Researcher: Which surface of the target does the binder cover?

Modeller: A patch of loops and short helices on an acyl-CoA:diacylglycerol acyltransferase from Pseudomonadota, where exposed backbone and aromatic side chains lie beside several glutamates. Every structure and outcome here is a prediction, with no measurement behind it.

Researcher: The target sequence is MSHTSGTNRRTTLKAIAGAGALAALPAALHAQTAPGRFIEYSNVAALGLPDQRLTIWLPPDYDAGTGRFRVLYMHDAQNLFDPALSNFNKVWAADRAMLNHADAHGEDPWIIIGIWSPGEDRYRQYMPRSAYDAAGPVLRAKMDQFGNGKPIVSREYIDWIAGTLRPWVNRSFRTLTARDDTAIVGSSMGGLISLYAFLEYPAIFGRAGCVSTHWPAIAPQSVDATDPEVLDIWQNLLTTQLGETDGRRLWFDHGTATLDAFYPPYQRAIDTLMQGSGWERGSEWESRVYPGAEHEENAWAARLPEIYDWVLG

The starting minibinder is MKLRTKTLNYKGKTYKSSYIKDGHKTLKKLAKKAGISYPMVYMTFMNQTKFPEDNLDVEMTTEEID

Co-folded model of the target and the binder:
Amino acid sequence: MSHTSGTNRRTTLKAIAGAGALAALPAALHAQTAPGRFIEYSNVAALGLPDQRLTIWLPPDYDAGTGRFRVLYMHDAQNLFDPALSNFNKVWAADRAMLNHADAHGEDPWIIIGIWSPGEDRYRQYMPRSAYDAAGPVLRAKMDQFGNGKPIVSREYIDWIAGTLRPWVNRSFRTLTARDDTAIVGSSMGGLISLYAFLEYPAIFGRAGCVSTHWPAIAPQSVDATDPEVLDIWQNLLTTQLGETDGRRLWFDHGTATLDAFYPPYQRAIDTLMQGSGWERGSEWESRVYPGAEHEENAWAARLPEIYDWVLG
Amino acid sequence: MKLRTKTLNYKGKTYKSSYIKDGHKTLKKLAKKAGISYPMVYMTFMNQTKFPEDNLDVEMTTEEID
């Protein structure tokens, strides 16, 4: 009754009261996800972007109390919670890890705002526009191919998160709204776009987790060396945009197998830059290597407690 | 129960790999069969990229089974 059969295309984000959705969930789905309430939004119009899809997880105490909650934004939401919806039948288990994190620290869990991958638009939505603009013609042509010949829209994406999605989240849910209450986390190209948002919106995202960050930007060819043009782009962007930490937190990590096998030379160079940046390692930035870990959701789930401990803690 | 199939097309040939539970190895198998680097296959799949000159793409289909 409270929602119509048609999609509300006139409104960028309409709250569908979680009416009935959680009450109708089958027992098997509950056995694979954490307690709490999931809210689904499809066909979310976003200016200059493909339609977006959201999965929002509210912790169990949200409905039971009146408190306010800090907010974690995560990309590739199809891979966060439910294996049935995921690319490889594997998930971060971000909801379960969040409840365990909160219990271990005696703190409230965070609300999780999961933003789904936009399918064929993923590359062009997640490739930082500033990196694309700095690329020479050969590299740019390769990026164009991965973007299916369509324009890079990562600028529009982070502007939409900061200027449309977040204000709506803060109006629609009981949130804490300081930059220190606002985190953004993703893996692979989701790591790149999390970094981009963090650098472009220092007054909004006080915390970022860049997991198995895809520094190579395109398909890498050497485990032993970087592409010097690609690395130079990232080093220049960080040098230009990193600025004062002012109590912010920035996390990097990677494994060493499958696609992550190509990341160590890049991350070592980035770590060297961070070491000279004036940001204090351990309190303001961190970089960790997980030997043997593959570029995949089971590996990310396995280290997510450490990521939450550092980024959210 | 869902049967998932990843299909790699490359230079007029088609390679398939199917799974029910854990599929992260499927792209590695497809890359080996097709003689294409794993990073290329992974990025092609995750970004749903199409490379017309090579007839290269990677798709996933899902079929409900008993």

How does the variant with K25R and M46K fare?

Modeller: It is strongly disfavored by the calculation, with no reliable placement on the target. In the starting binder, Lys25 forms a salt bridge with target Glu294, and Met46 rests against target Asn87 and Phe88. Arginine keeps the charge, so lysine in a nonpolar contact is the likelier problem, though neither replacement appears alone.

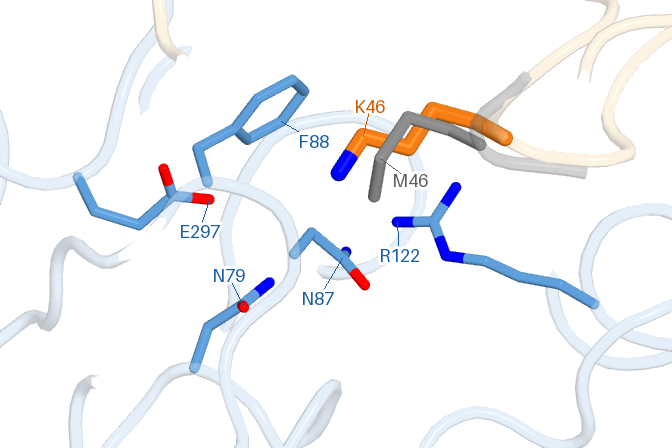
M46K, overlaid on the earlier pose near target Asn87, Phe88 and Arg122, with the old side chain gray, the new one orange and target residues blue. Dashes in these pictures mark polar contacts in a single prediction; the text follows the consensus of the predictions, so the two can differ.

Researcher: What about R4Q with F51L?

Modeller: That variant is inferior by the score. Arg4, on the binder's first strand, hydrogen-bonds to the backbone of target Pro83, Ala84 and Ser86, whereas glutamine only grazes that region. Binder Leu51 keeps target Gln145 but loses Phe146. A new salt bridge from binder Asp22 to target Lys90 apparently cannot compensate.

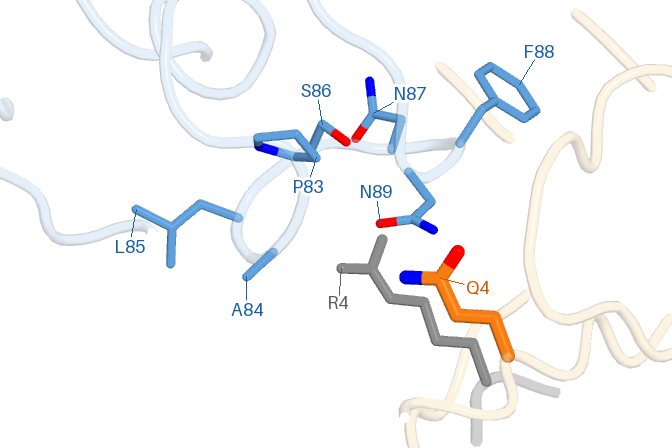
R4Q beside target Pro83, Ala84 and Ser86.

Researcher: And R4Y with T49W?

Modeller: The pair is far inferior by the score. Tyrosine loses the binder's Arg4 backbone bonds and merely brushes target Asn89. In a binder loop, Trp49 retains threonine's contacts with target Phe146 and adds Tyr123, while binder His24 loses its bond to target Glu294. The lost hydrogen bonds may outweigh the added aromatic contact.

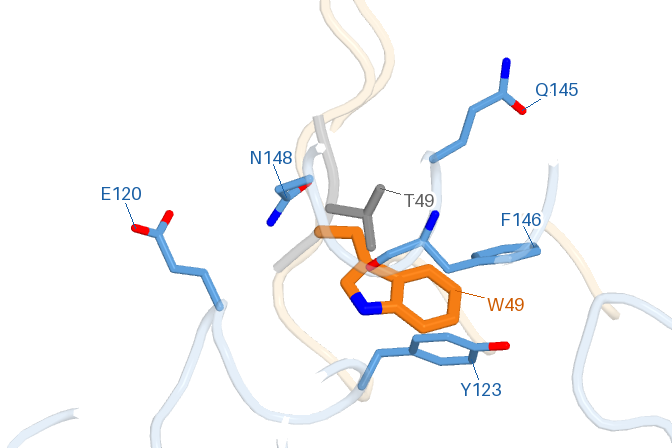
T49W near target Tyr123 and Phe146.

Researcher: What happens with Y19R and M43K?

Modeller: They are heavily disfavored by the calculation, and no dependable pose emerges. Binder Tyr19 bonds to the target's Asn87 backbone and leans on Phe88. Met43, on the binder's second helix, nestles among target Tyr123, Phe146, His214, Ile218 and Ala219. Both replacements probably put charge where nonpolar surface fits better.

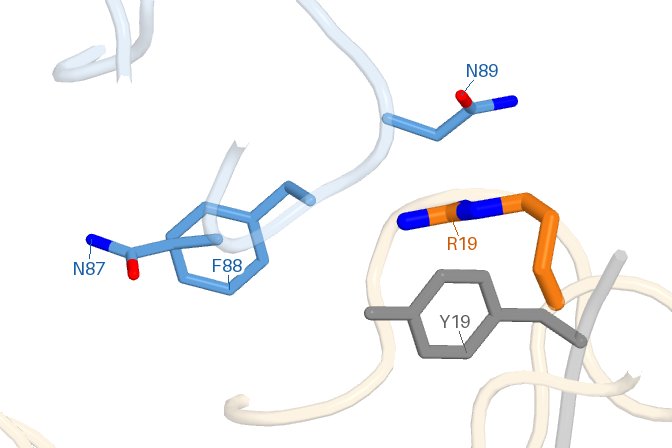
Y19R, overlaid on the earlier pose by target Asn87, Phe88 and Asn89.

Researcher: How do K21N and L27Y compare?

Modeller: By the score, they are inferior. The binder's Lys21 backbone bond to target Asn89 disappears, and Tyr27 hardly reaches target Phe88, which leucine contacted. Binder Arg4 and Lys6 also lose bonds to the target backbone, and binder Asp22 approaches the similarly charged target Glu294, suggesting a shifted fit.

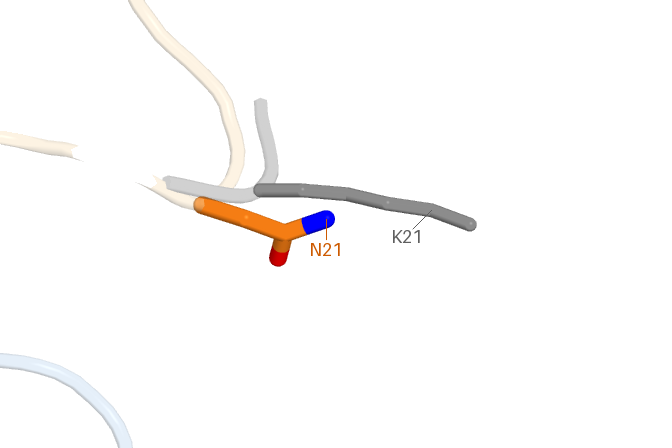
K21N, with the old binder overlaid on the new pose and no target residue close enough to draw.

Researcher: What do K2R and T44V do?

Modeller: The score is essentially unchanged, so the starting design remains the current lead. Binder Arg2 gains a hydrogen bond to the backbone of target Ala84, which lysine only skimmed. Binder position 44 stays at the fringe of target Phe146 with either side chain. Both positions seem peripheral.

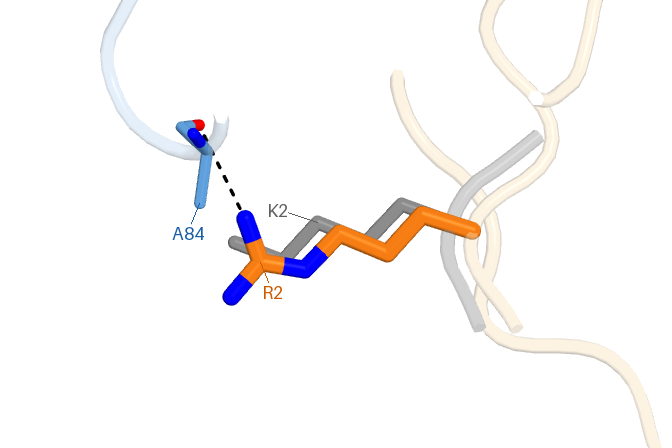
K2R beside target Ala84.

Researcher: What about Y38W with P39D?

Modeller: This variant is favored by the calculation and becomes the current lead. On the binder's second helix, Trp38 keeps tyrosine's contact with target Thr258 but loses Leu259. Asp39 gives up proline's contacts with target Ala219, Pro220 and Phe262, stays against Leu259 and hydrogen-bonds to its backbone. Binder Lys28 also gains a salt bridge with target Glu294, while binder Met43 shifts from target Tyr123 toward Pro220. The new polar contacts may explain the gain, but neither replacement can be credited separately.

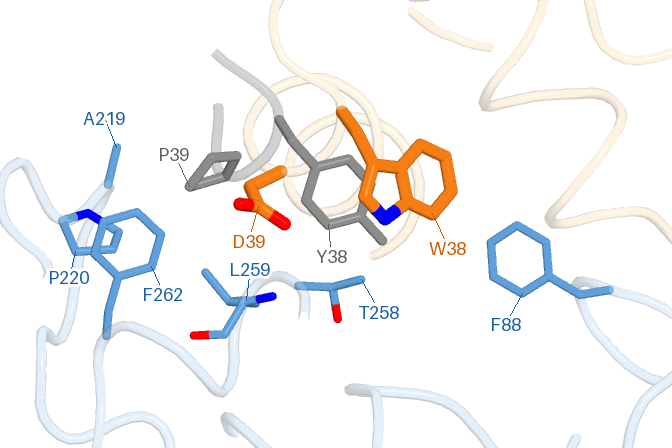
P39D and Y38W near target Thr258, Leu259 and Phe262.

Researcher: On that background, how do R4K and L27Q fare?

Modeller: They are far inferior by the score, leaving the binder's placement uncertain. In the current lead, Arg4 bonds to the target backbone and Leu27, on the first helix, touches target Phe88. Lysine preserves the charge, whereas glutamine makes a nonpolar position polar, which could disturb that contact or the binder's own fold.

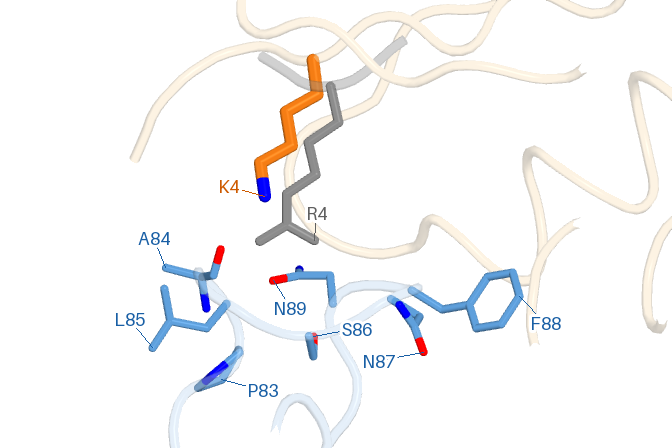
R4K, overlaid on the earlier pose near target Pro83, Ala84 and Ser86.

Researcher: And R4E with L27A?

Modeller: Those are strongly disfavored by the calculation, again without a trustworthy pose. Glutamate at binder position 4 cannot donate hydrogen bonds to backbone carbonyls as arginine does, and alanine removes most of the leucine that met target Phe88. Either could be responsible.

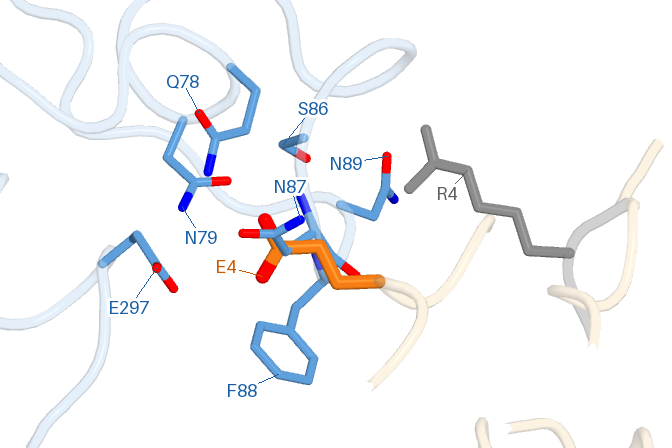
R4E, overlaid on the earlier pose near target Ser86, Asn87 and Asn89.

Researcher: What comes of D39R and M46F?

Modeller: By the score the variant is much inferior, and its position on the target is unresolved. Arginine cannot accept a backbone hydrogen bond as binder Asp39 presumably does from target Leu259. A rigid ring may also fit poorly where the flexible binder Met46 meets target Asn87 and Phe88.

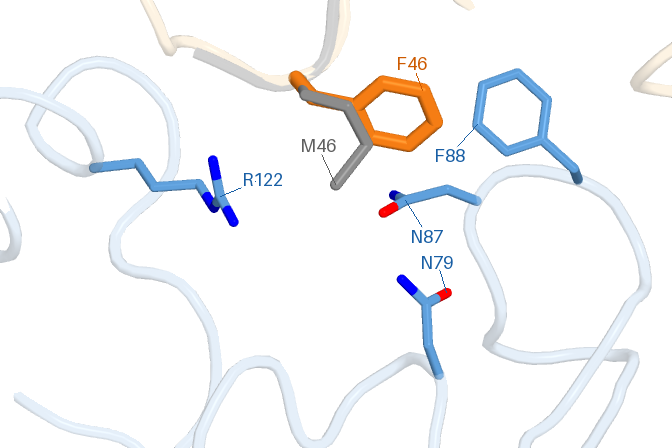
M46F, overlaid on the earlier pose near target Asn87, Phe88 and Arg122.

Researcher: How about H24Q with Y42M?

Modeller: That combination is sharply disfavored by the calculation. Binder Gln24 keeps histidine's contacts with target Phe88 and Glu296 and hydrogen-bonds to Lys90. Binder Met42 still meets target Leu259 and His295 but loses tyrosine's contact with Phe88. That aromatic pairing may matter, although such modest contact changes leave the size of the drop unexplained.

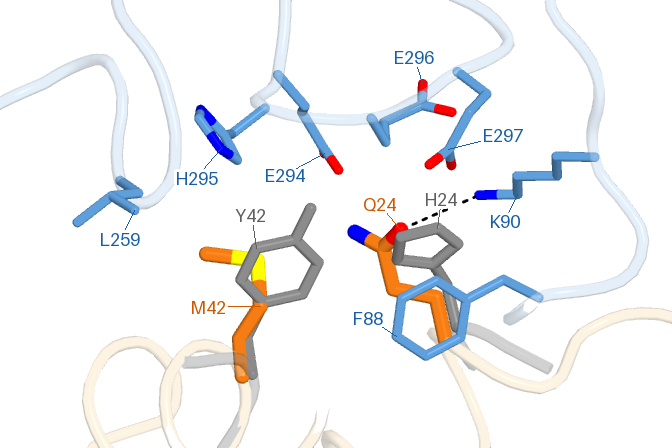
H24Q and Y42M among target Phe88, Lys90, Leu259 and His295.

Researcher: And K6R with M43F?

Modeller: The result is far inferior by the score. Binder Arg6 retains lysine's bond to the target's Asn87 backbone but leaves Phe88. Binder Phe43 keeps target Phe146 and reaches His214, while losing methionine's contacts with Ala219, Pro220 and Leu259. A flexible chain may follow this hollow better than a ring.

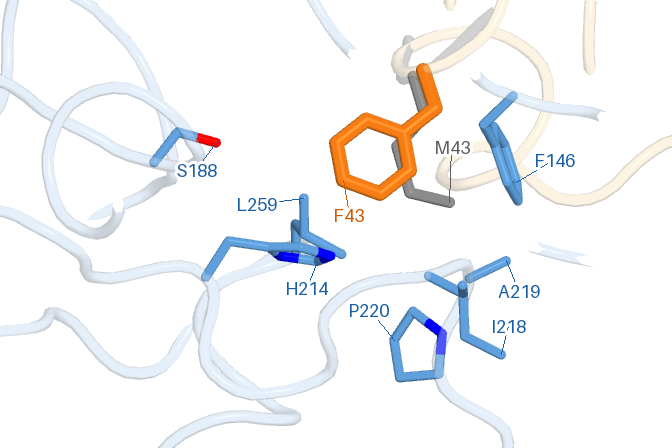
M43F among target Phe146, His214, Ala219 and Pro220.

Researcher: What about R4K with K21D?

Modeller: This pair is superior by the score and joins Y38W and P39D in the current lead. Binder Lys4 keeps arginine's bonds to the backbone of target Pro83, Ala84 and Ser86, and also lies against Asn89 and hydrogen-bonds to it. Binder Asp21 preserves the backbone bond to Asn89, so its own contribution is unclear. Since Lys4 is tolerated here, L27Q probably caused the earlier setback. Yet binder Leu27 now loses target Phe88, so leucine may matter more for the fold.

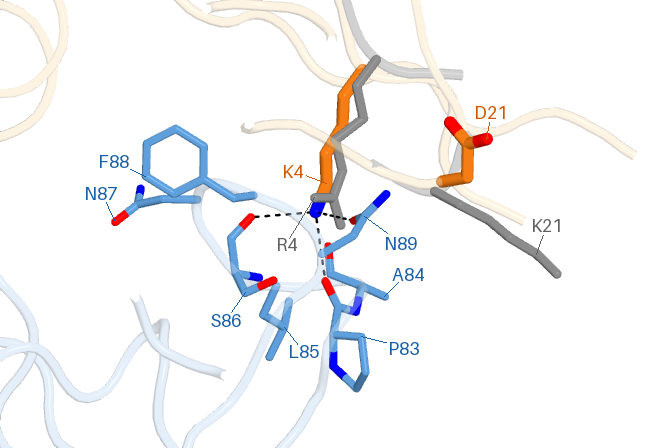
R4K and K21D near target Pro83, Ala84, Ser86 and Asn89.

Researcher: How do K4D and F51M fare?

Modeller: They are strongly disfavored by the calculation. Binder Asp4 makes no lasting target contact, while binder Met51 keeps phenylalanine's contacts with target Gln145 and Phe146. That points to the loss of a long, positive hydrogen-bond donor at position 4.

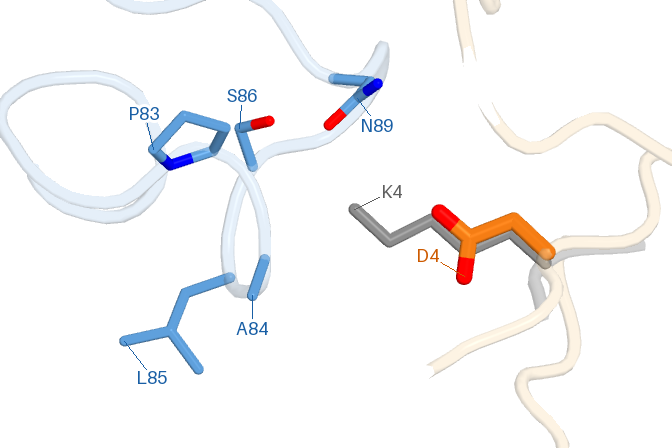
K4D near target Pro83, Ala84, Ser86 and Asn89.

Researcher: And F45T with M60L?

Modeller: The score ranks that variant as far inferior. Binder Phe45 and Met60, the latter on the third strand, both touch target Asn87, and neither replacement does. Thr45 still meets target Phe88, but binder Lys6 leaves it. Binder Leu27 regains Phe88 and binder Met46 reaches target Arg122, apparently too little to offset uncovering Asn87.

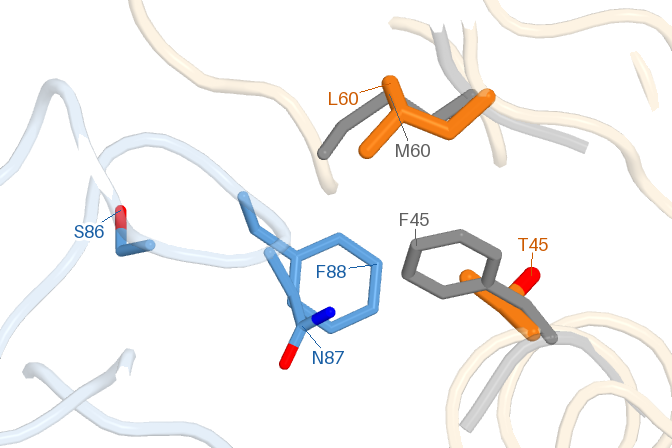
F45T and M60L beside target Ser86, Asn87 and Phe88.

Researcher: Which design is best overall?

Modeller: The one carrying R4K, K21D, Y38W and P39D. It is far superior to the start by the score, with a confidently predicted interface: MKLKTKTLNYKGKTYKSSYIDDGHKTLKKLAKKAGISWDMVYMTFMNQTKFPEDNLDVEMTTEEID

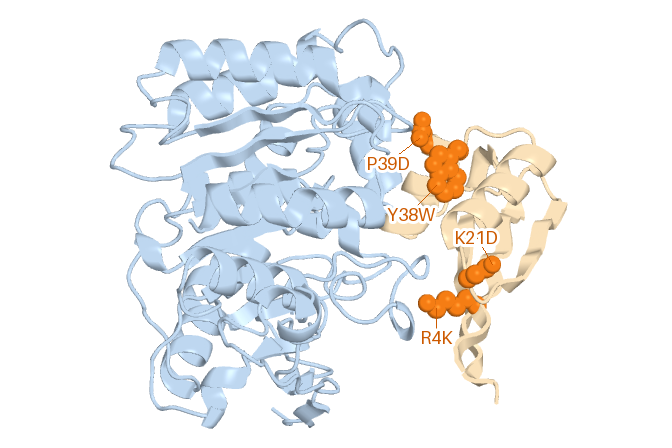
The final complex, with the target pale blue, the binder pale orange and the changed side chains as orange spheres.

Researcher: What does this target want from a binder?

Modeller: The predictions favor a long, positive donor at binder position 4 for the backbone of target Pro83, Ala84 and Ser86. They favor surrounding target Asn87 and Phe88 with binder Lys6, aromatic Tyr19, Tyr42 and Phe45, and flexible Met46 and Met60. Binder Met43 suits the hollow by target Phe146, and binder Trp38 with Asp39 suits target Thr258 and Leu259. They disfavor variants with acidic or neutral residues at binder position 4, lysine or phenylalanine at 43 or 46, or Leu27 replaced. Because the replacements come in pairs, each of these preferences is an inference.